# Shaping a minibinder against a bacterial PTS EIIA type-2 domain-containing protein

The starting design is a 64-residue minibinder that rests its first and third helices against a bacterial PTS EIIA type-2 domain-containing protein. All structures and outcomes here are computed estimates of interface quality, untested by experiment.

Target sequence: MIGGLMTLGWFRKKDGKAAAPSGSSKPSSPNPTGSSNGIRLGNLLSDELVLWLPAGKSKDQLIELLIERLCKIKKLGESKRLLSKILEREQGMSTTLDTGLSIPHARIEGLDSISAVFGLIPQGLADPKQPDIVIRAMCVFFTPMRQEMFQQHLYLLRGVSALFQPAFIDDLLKKKTPGEVIAYIEGRESA

Starting design: MSEKEIIDLLLEKLRKVDFNKEEKELLQEMTDAKGVDHFDEIVKKNGGLFGDMIMKLIRYIRAQ

The predicted pose of the binder on its target:
């Protein structure tokens, strides 16, 4: 579908953003017929899936806390299997960006839908593999292995990495409740 | 846009990144894949390395 500019937005950042554009005078909402380019982080979160993470823990311990919460809320079964997949992934290149966002993620067989959990780290945590980078936010997500989810996986990675600039994380750290965090994310994903 | 077209655009973007030897070999294997199913099999078999390459692509794009 050629009208899939939202689908292409991952690979052509400017084209995806052009939908927001020049003069905002595209009144037609031609819409809807193209497949949506996908799931936004705010749609994956609920109050129980947003946490303020404790100080004094290692990166792996914080990931484990987030995965345990995700598995409890989404009823995903064994948190140890999901943790193992993430830790295998973290043995490669760190998923921590220089903006202070860490995005531990994996594609998982047997998963029915994309599942995510979000943590803020008010005191910061040095990334073990990149000691000059301080992690201040962490988004752990899992994507079903099914072929049709490949695009959604990539789009979520791109969208989250683009959204979470340092100033955006600064603003999130000022929020007091999960609801405020989710609303702020949703507001910026919609803009 | 078809899944094939999305894969082709992804590969085009990946070619812009300065990959090491193993990553370049995987990129070539993905480029030579005979269809979407074959591409998916290659990615599944090489999930860790593919994930590394996606993170490098994200960093490359952010640096532009």
């Amino acid at each position: 579908m050629i009208g899939g500019l939202m689908t292409l937005g991952w690979f052509r950042k400017k084209d995806g953003k052009a939908a927001a554009p020049s003069g905002s005078s595209k009144p037609s909402s031609p819409n809807p017929t193209g497949s949506s380019n996908g799931i936004r982080l705010g749609n994956l979160l609920s109050d129980e899936l947003v946490l303020w993470l404790p100080a004094g823990k290692s990166k792996d311990q914080l990931i484990e806390l987030l995965i345990e919460r995700l598995c409890k809320i989404k009823k995903l079964g064994e948190s140890k299997r999901l943790l193992s997949k993430i830790l295998e992934r973290e043995q490669g290149m760190s998923t921590t960006l220089d903006t202070g966002l860490s995005i531990p993620h994996a594609r998982i067989e047997g998963l029915d839908s994309i599942s995510a959990v979000f943590g803020l780290i008010p005191q910061g945590l040095a990334d073990p593999k990149q000691p000059d980078i301080v992690i201040r936010a962490m988004c752990v997500f899992f994507t079903p292995m099914r072929q049709e989810m490949f695009q959604q996986h990539l789009y979520l990675l791109r969208g989250v990495s683009a959204l979470f600039q340092p100033a955006f994380i600064d603003d999130l750290l000022k929020k007091k409740t999960p609801g405020e965090v989710i609303a702020y994310i949703e507001g910026r994903e919609s803009a | 846009m078809s899944e094939k077209e999305i894969i082709d655009l992804l590969l085009e973007k990946l070619r812009k990144v300065d990959f090491n030897k193993e990553e370049k070999e995987l990129l070539q294997e993905m480029t030579d894949a005979k269809g979407v199913d074959h591409f998916d099999e290659i990615v599944k078999k090489n999930g860790g390395l593919f994930g590394d390459m996606i993170m490098k692509l994200i960093r490359y794009i952010r640096a532009q």

Binder helix 1 lies against target Trp10 and Phe11 and the target helix carrying Gln147, Phe150, Gln151 and Leu154. Binder helix 3 runs from that same helix to the target loop spanning Gly92 to Asp98. Each design below edits the parent sequence, meaning the best design up to that point.

## 1. Ile58→Tyr

With Ile58→Tyr, predicted affinity decreases. The isoleucine, in binder helix 3, rests against target Leu157, whereas the tyrosine design cannot be placed reliably. A large ring with a hydroxyl may fit this nonpolar contact poorly.

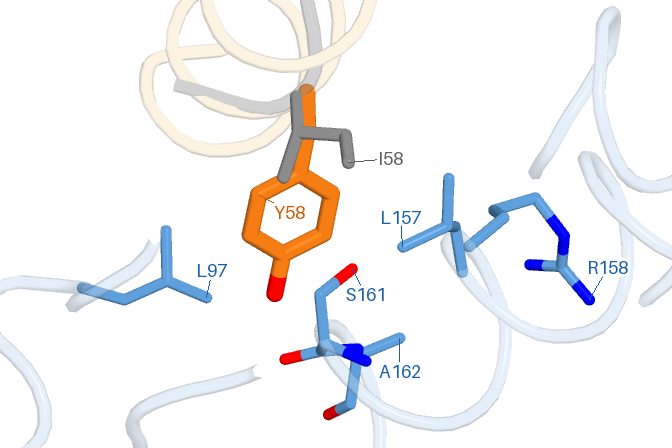
Ile58→Tyr overlaid on the parent pose, with the old side chain gray, the new one orange, and target residues including Leu97 and Leu157 blue. The close-ups each come from a single predicted structure, whose polar contacts are dashed; only those that persist from model to model count as bonds in the text.

## 2. Leu9→Thr

Leu9→Thr makes a poorer predicted binder. In helix 1, the leucine touches target Phe11; with threonine, the binding arrangement becomes uncertain. The shorter, more polar side chain probably covers the aromatic ring less well.

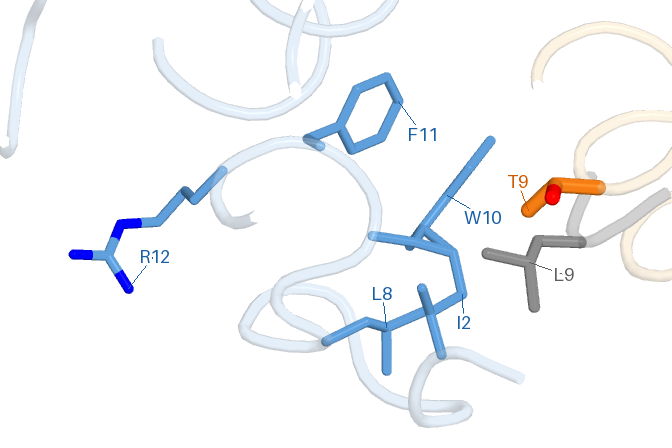
Leu9→Thr beside target Trp10 and Phe11.

## 3. Leu57→Phe

Leu57→Phe leaves predicted affinity about the same. This helix 3 position trades target Trp10 for Leu154 as the binder shifts. Binder Phe39, Met55 and Arg62 gain contacts with target Gln147, Ile103 and Leu97, respectively, while binder Glu3, Leu9 and Leu10 lose theirs with target Gln147, Phe11 and Phe150. Gains and losses may cancel, and the parent sequence keeps leucine.

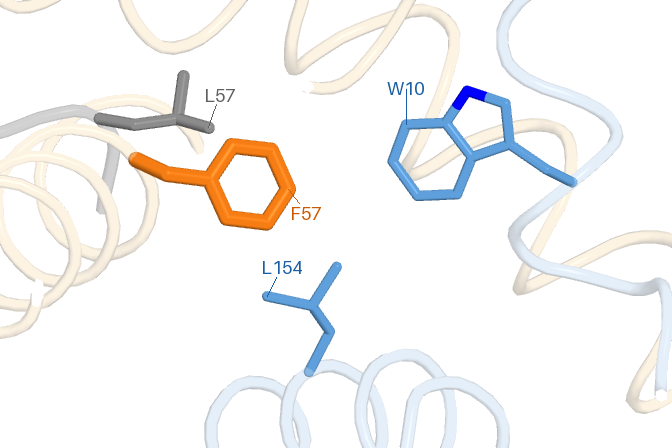
Leu57→Phe with target Trp10 and Leu154.

## 4. Ile6→Lys

Ile6→Lys is predicted to diminish binding. The helix 1 isoleucine sits against target Phe11 and Gln151, and no dependable complex emerges with lysine. A likely reason is the cost of drawing a charged group out of water into a partly nonpolar site.

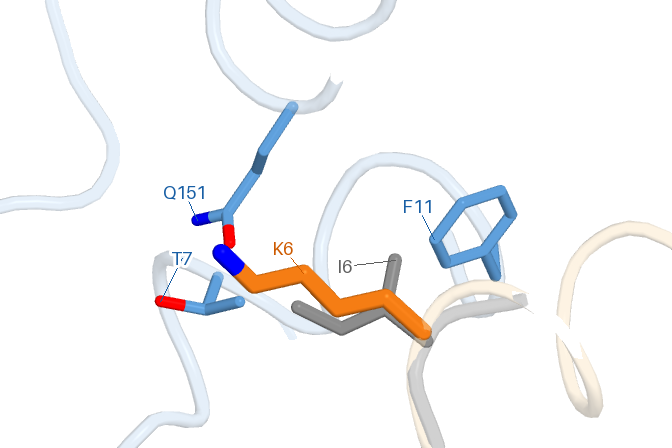
Ile6→Lys overlaid on the parent pose, near target Phe11 and Gln151.

## 5. Lys56→Gln

The modelled interaction gets weaker with Lys56→Gln. The lysine, in helix 3, lies along target Met93, while the glutamine design has no trustworthy placement. Glutamine has a shorter hydrocarbon stretch and no positive charge, and either difference could matter.

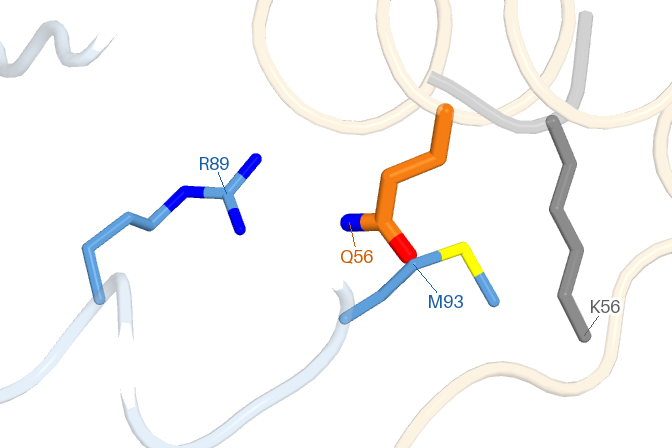
Lys56→Gln with target Arg89 and Met93.

## 6. Lys13→Ile

Predicted affinity decreases with Lys13→Ile. The helix 1 lysine leans on target Phe11, but isoleucine's contacts cannot be assigned. A long, flexible side chain may reach the ring where a branched one cannot, however hydrophobic it is.

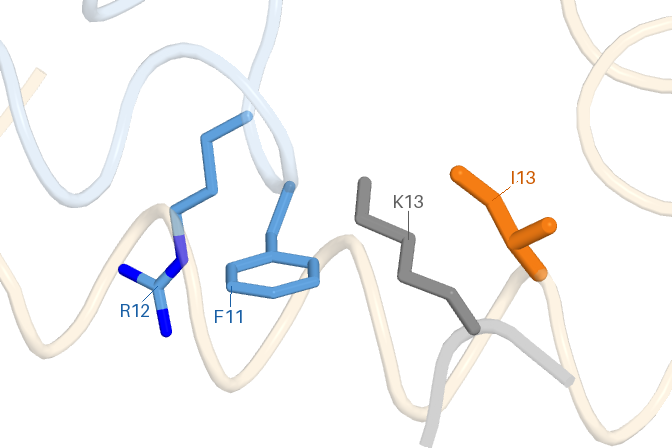
Lys13→Ile overlaid on the parent pose, beside target Phe11 and Arg12.

## 7. Glu3→Asp

Glu3→Asp is predicted to boost binding. Early in helix 1, the glutamate contacts target Gln147, whereas the shorter aspartate keeps the charge and only grazes target Gln151. Binder Leu10 also loses touch with target Trp10. These contacts do not explain the gain. Asp3 enters the parent sequence.

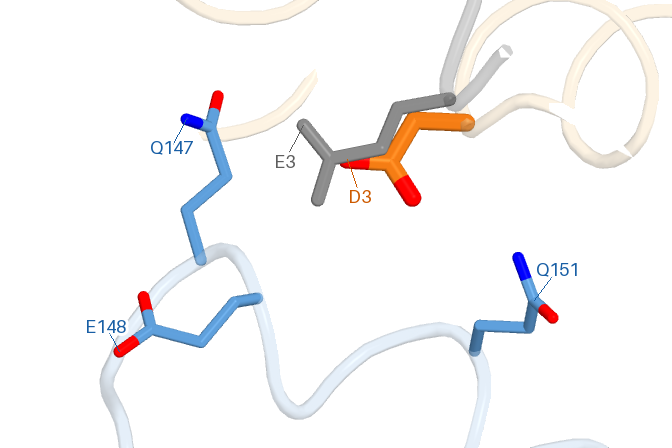
Glu3→Asp with target Gln147, Glu148 and Gln151.

## 8. Ile58→His

Ile58→His makes a far poorer predicted binder. In the current parent sequence, the isoleucine nestles against target Trp10 and Leu97; with histidine, the binder finds no convincing position. Taken with tyrosine, this suggests that rings bearing polar groups suit the site less well than an aliphatic side chain.

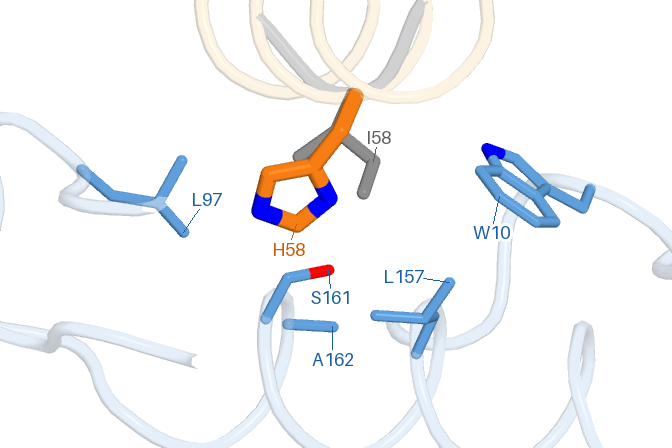
Ile58→His overlaid on the parent pose, among target Trp10, Leu97 and Leu157.

## 9. Val36→Gln

With Val36→Gln, the modelled interaction gets much weaker. The valine, in helix 3, meets target Gln147, and the edited complex is too uncertain to read. Glutamine could in principle form a hydrogen bond there, but may be too long or too polar.

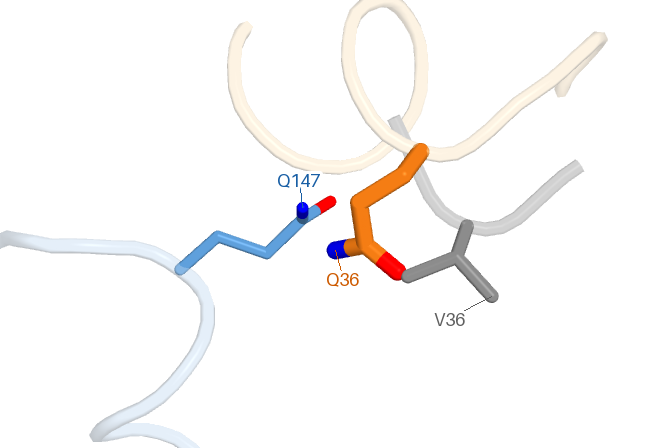
Val36→Gln overlaid on the parent pose, next to target Gln147.

## 10. Val36→His

Val36→His is predicted to diminish binding sharply. Valine's contact with target Gln147 again gives way to an uncertain arrangement. Both replacements are larger and more polar, so the position appears to prefer a compact, nonpolar residue.

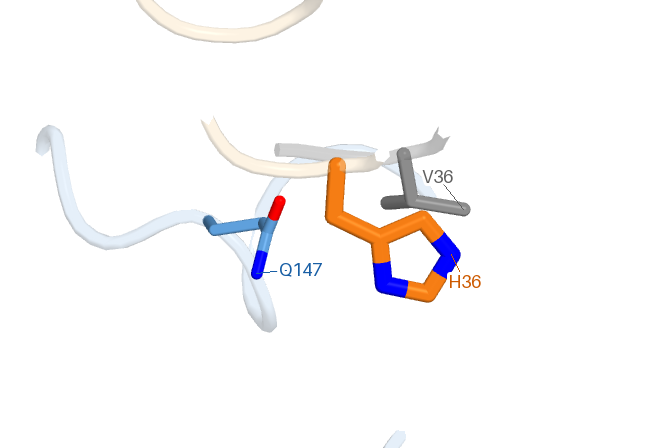
Val36→His overlaid on the parent pose, next to target Gln147.

## 11. Asp52→Met

After Asp52→Met, predicted affinity decreases greatly. The helix 3 aspartate fits against target Gly92 and Met93 and hydrogen-bonds to the Met93 backbone. The methionine design cannot be positioned with confidence, plausibly because a thioether is a poor substitute for a carboxylate as a hydrogen-bond acceptor.

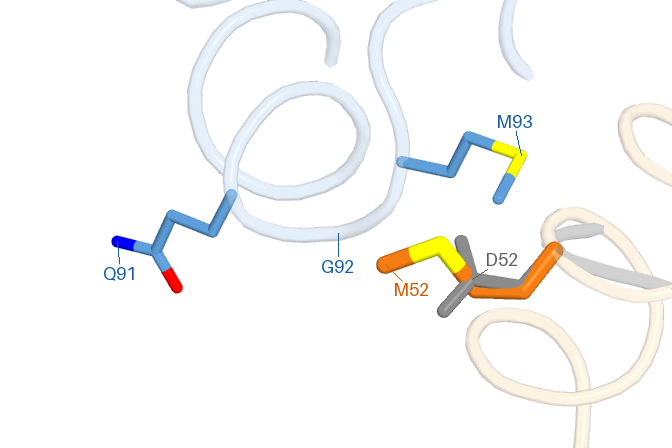
Asp52→Met overlaid on the parent pose, by target Gly92 and Met93.

## 12. Ile6→Glu

Ile6→Glu gives a poorer predicted binder. Isoleucine still touches target Phe11 and Gln151 in the parent sequence, while glutamate leaves the complex ill defined. Since both charges fare badly here, the loss of nonpolar surface is a likelier cause than the sign of the charge.

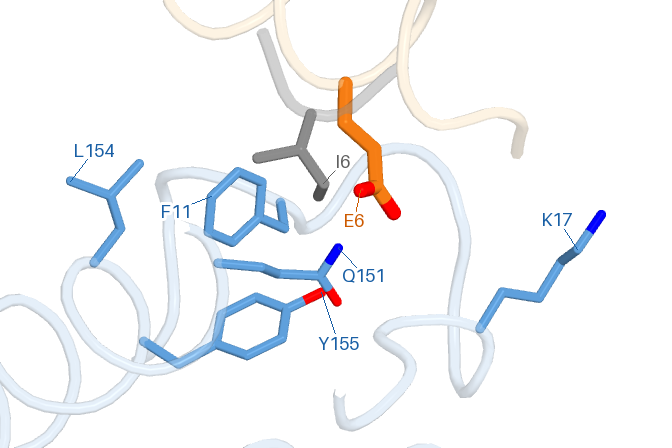
Ile6→Glu overlaid on the parent pose, near target Phe11, Gln151 and Leu154.

## 13. Asp40→His

With Asp40→His, predicted affinity increases greatly. In the parent sequence, this helix 3 aspartate rests on target Gln147. Histidine keeps that contact and also reaches target Phe150, where its largely neutral ring is probably a better neighbour than a carboxylate.

Elsewhere, binder Leu9 and Leu10 pick up target Trp10, while binder Val36 leaves target Gln147 and binder Ile61 leaves Trp10. Some of the benefit may therefore come from wider settling of the interface. His40 joins Asp3 in the parent sequence.

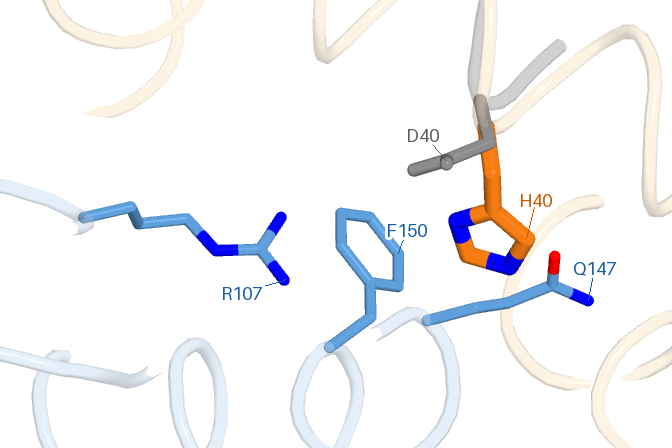
Asp40→His with target Arg107, Gln147 and Phe150.

## 14. Asp37→Leu

The modelled interaction gets far weaker with Asp37→Leu. The aspartate, in helix 3, hydrogen-bonds to target Gln147, and the leucine design yields no reliable geometry. Leucine's side chain cannot make that bond, which may account for the loss.

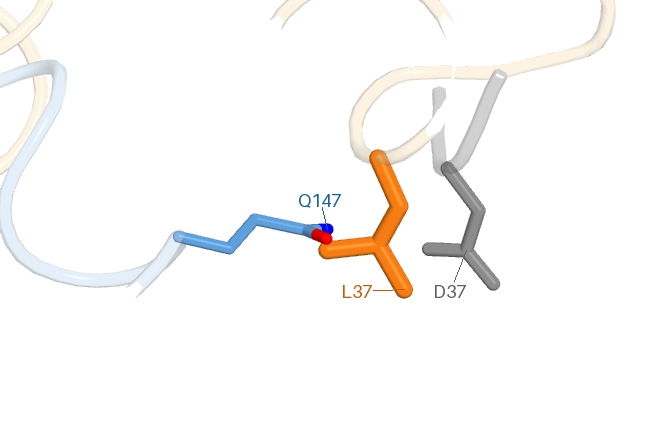
Asp37→Leu overlaid on the parent pose, beside target Gln147.

## 15. Ile6→Phe

Ile6→Phe makes a better predicted binder. Where isoleucine now touches only target Gln151, phenylalanine spreads across Phe150, Gln151, Leu154 and Tyr155. A broad, uncharged ring seems to suit this largely hydrophobic face, consistent with the lysine and glutamate results.

Binder Met1 and Ser2 also gain backbone hydrogen bonds to target Gln151, and binder Met55 reaches target Leu157, although binder Leu9 loses target Trp10. Phe6 is carried into the parent sequence.

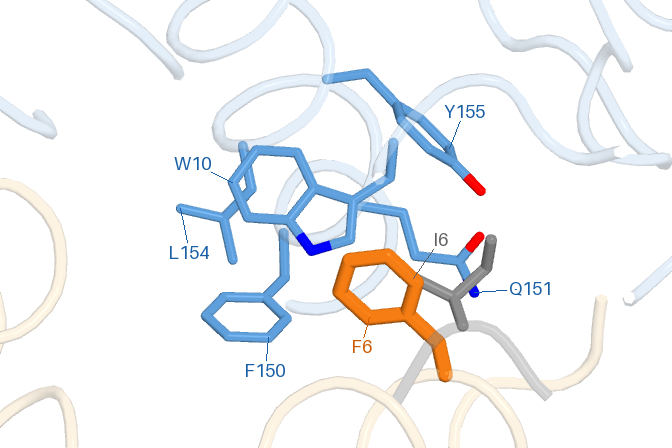
Ile6→Phe with target Phe150, Gln151, Leu154 and Tyr155.

## 16. Lys56→Arg

Predicted affinity is essentially unchanged by Lys56→Arg. Arginine lies against target Met93 just as lysine does. Set beside the glutamine result, this suggests that a long, positive side chain is what counts. The parent sequence keeps lysine.

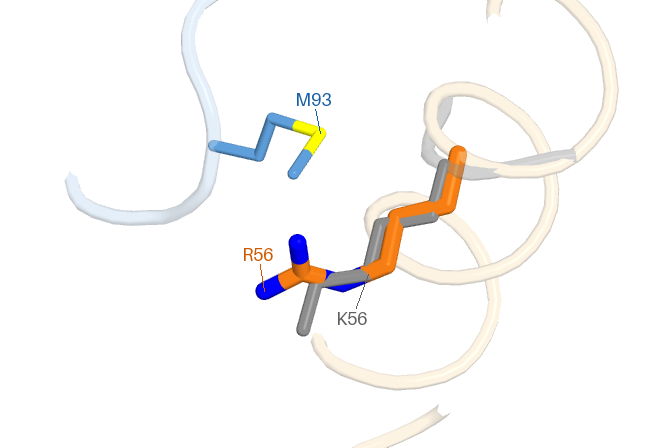
Lys56→Arg beside target Met93.

## What this target wants from a binder

The best design overall combines Glu3→Asp, Ile6→Phe and Asp40→His, and is a far better predicted binder than the start, with a confidently modelled interface.

Final design: MSDKEFIDLLLEKLRKVDFNKEEKELLQEMTDAKGVDHFHEIVKKNGGLFGDMIMKLIRYIRAQ

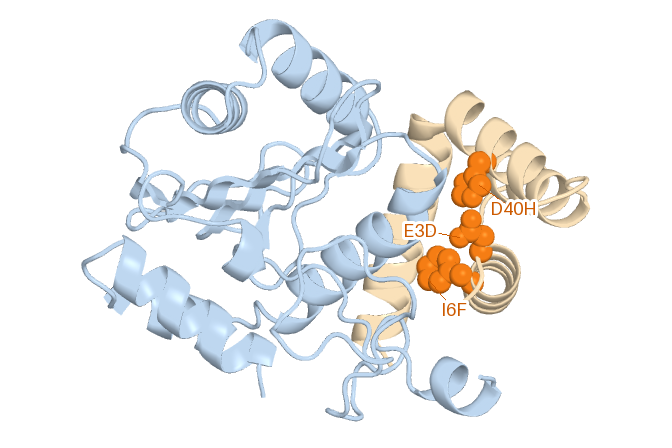
The final complex, with the target pale blue, the binder pale orange, and the edited side chains Asp3, Phe6 and His40 as orange spheres.

Around target Phe150 and Leu154, the predictions favor rings at binder positions 6 and 40, surrounded by the binder's nonpolar Leu10, Phe39, Phe50 and Ile54. The target's nearby Gln151 and Gln147 take hydrogen bonds from short acidic side chains, binder Asp3 and Asp37, respectively.

Along the target loop around Met93, they favor aspartate at binder position 52, which in the final model also forms a salt bridge with target Arg89. Lysine or arginine suits position 56, and isoleucine suits 58. Binder Met55, Arg59 and Arg62 add nonpolar contact, hydrogen bonds to the target backbone and a salt bridge with target Asp98, though no edit tests them. Near target Trp10 and Phe11, the predictions favor keeping binder Leu9 and Lys13, while position 57 accepts leucine or phenylalanine.

In the binder, the predictions argue against charge at position 6, polar rings at 58, larger polar residues at 36, and hydrophobic replacements for the hydrogen-bonding aspartates at 37 and 52.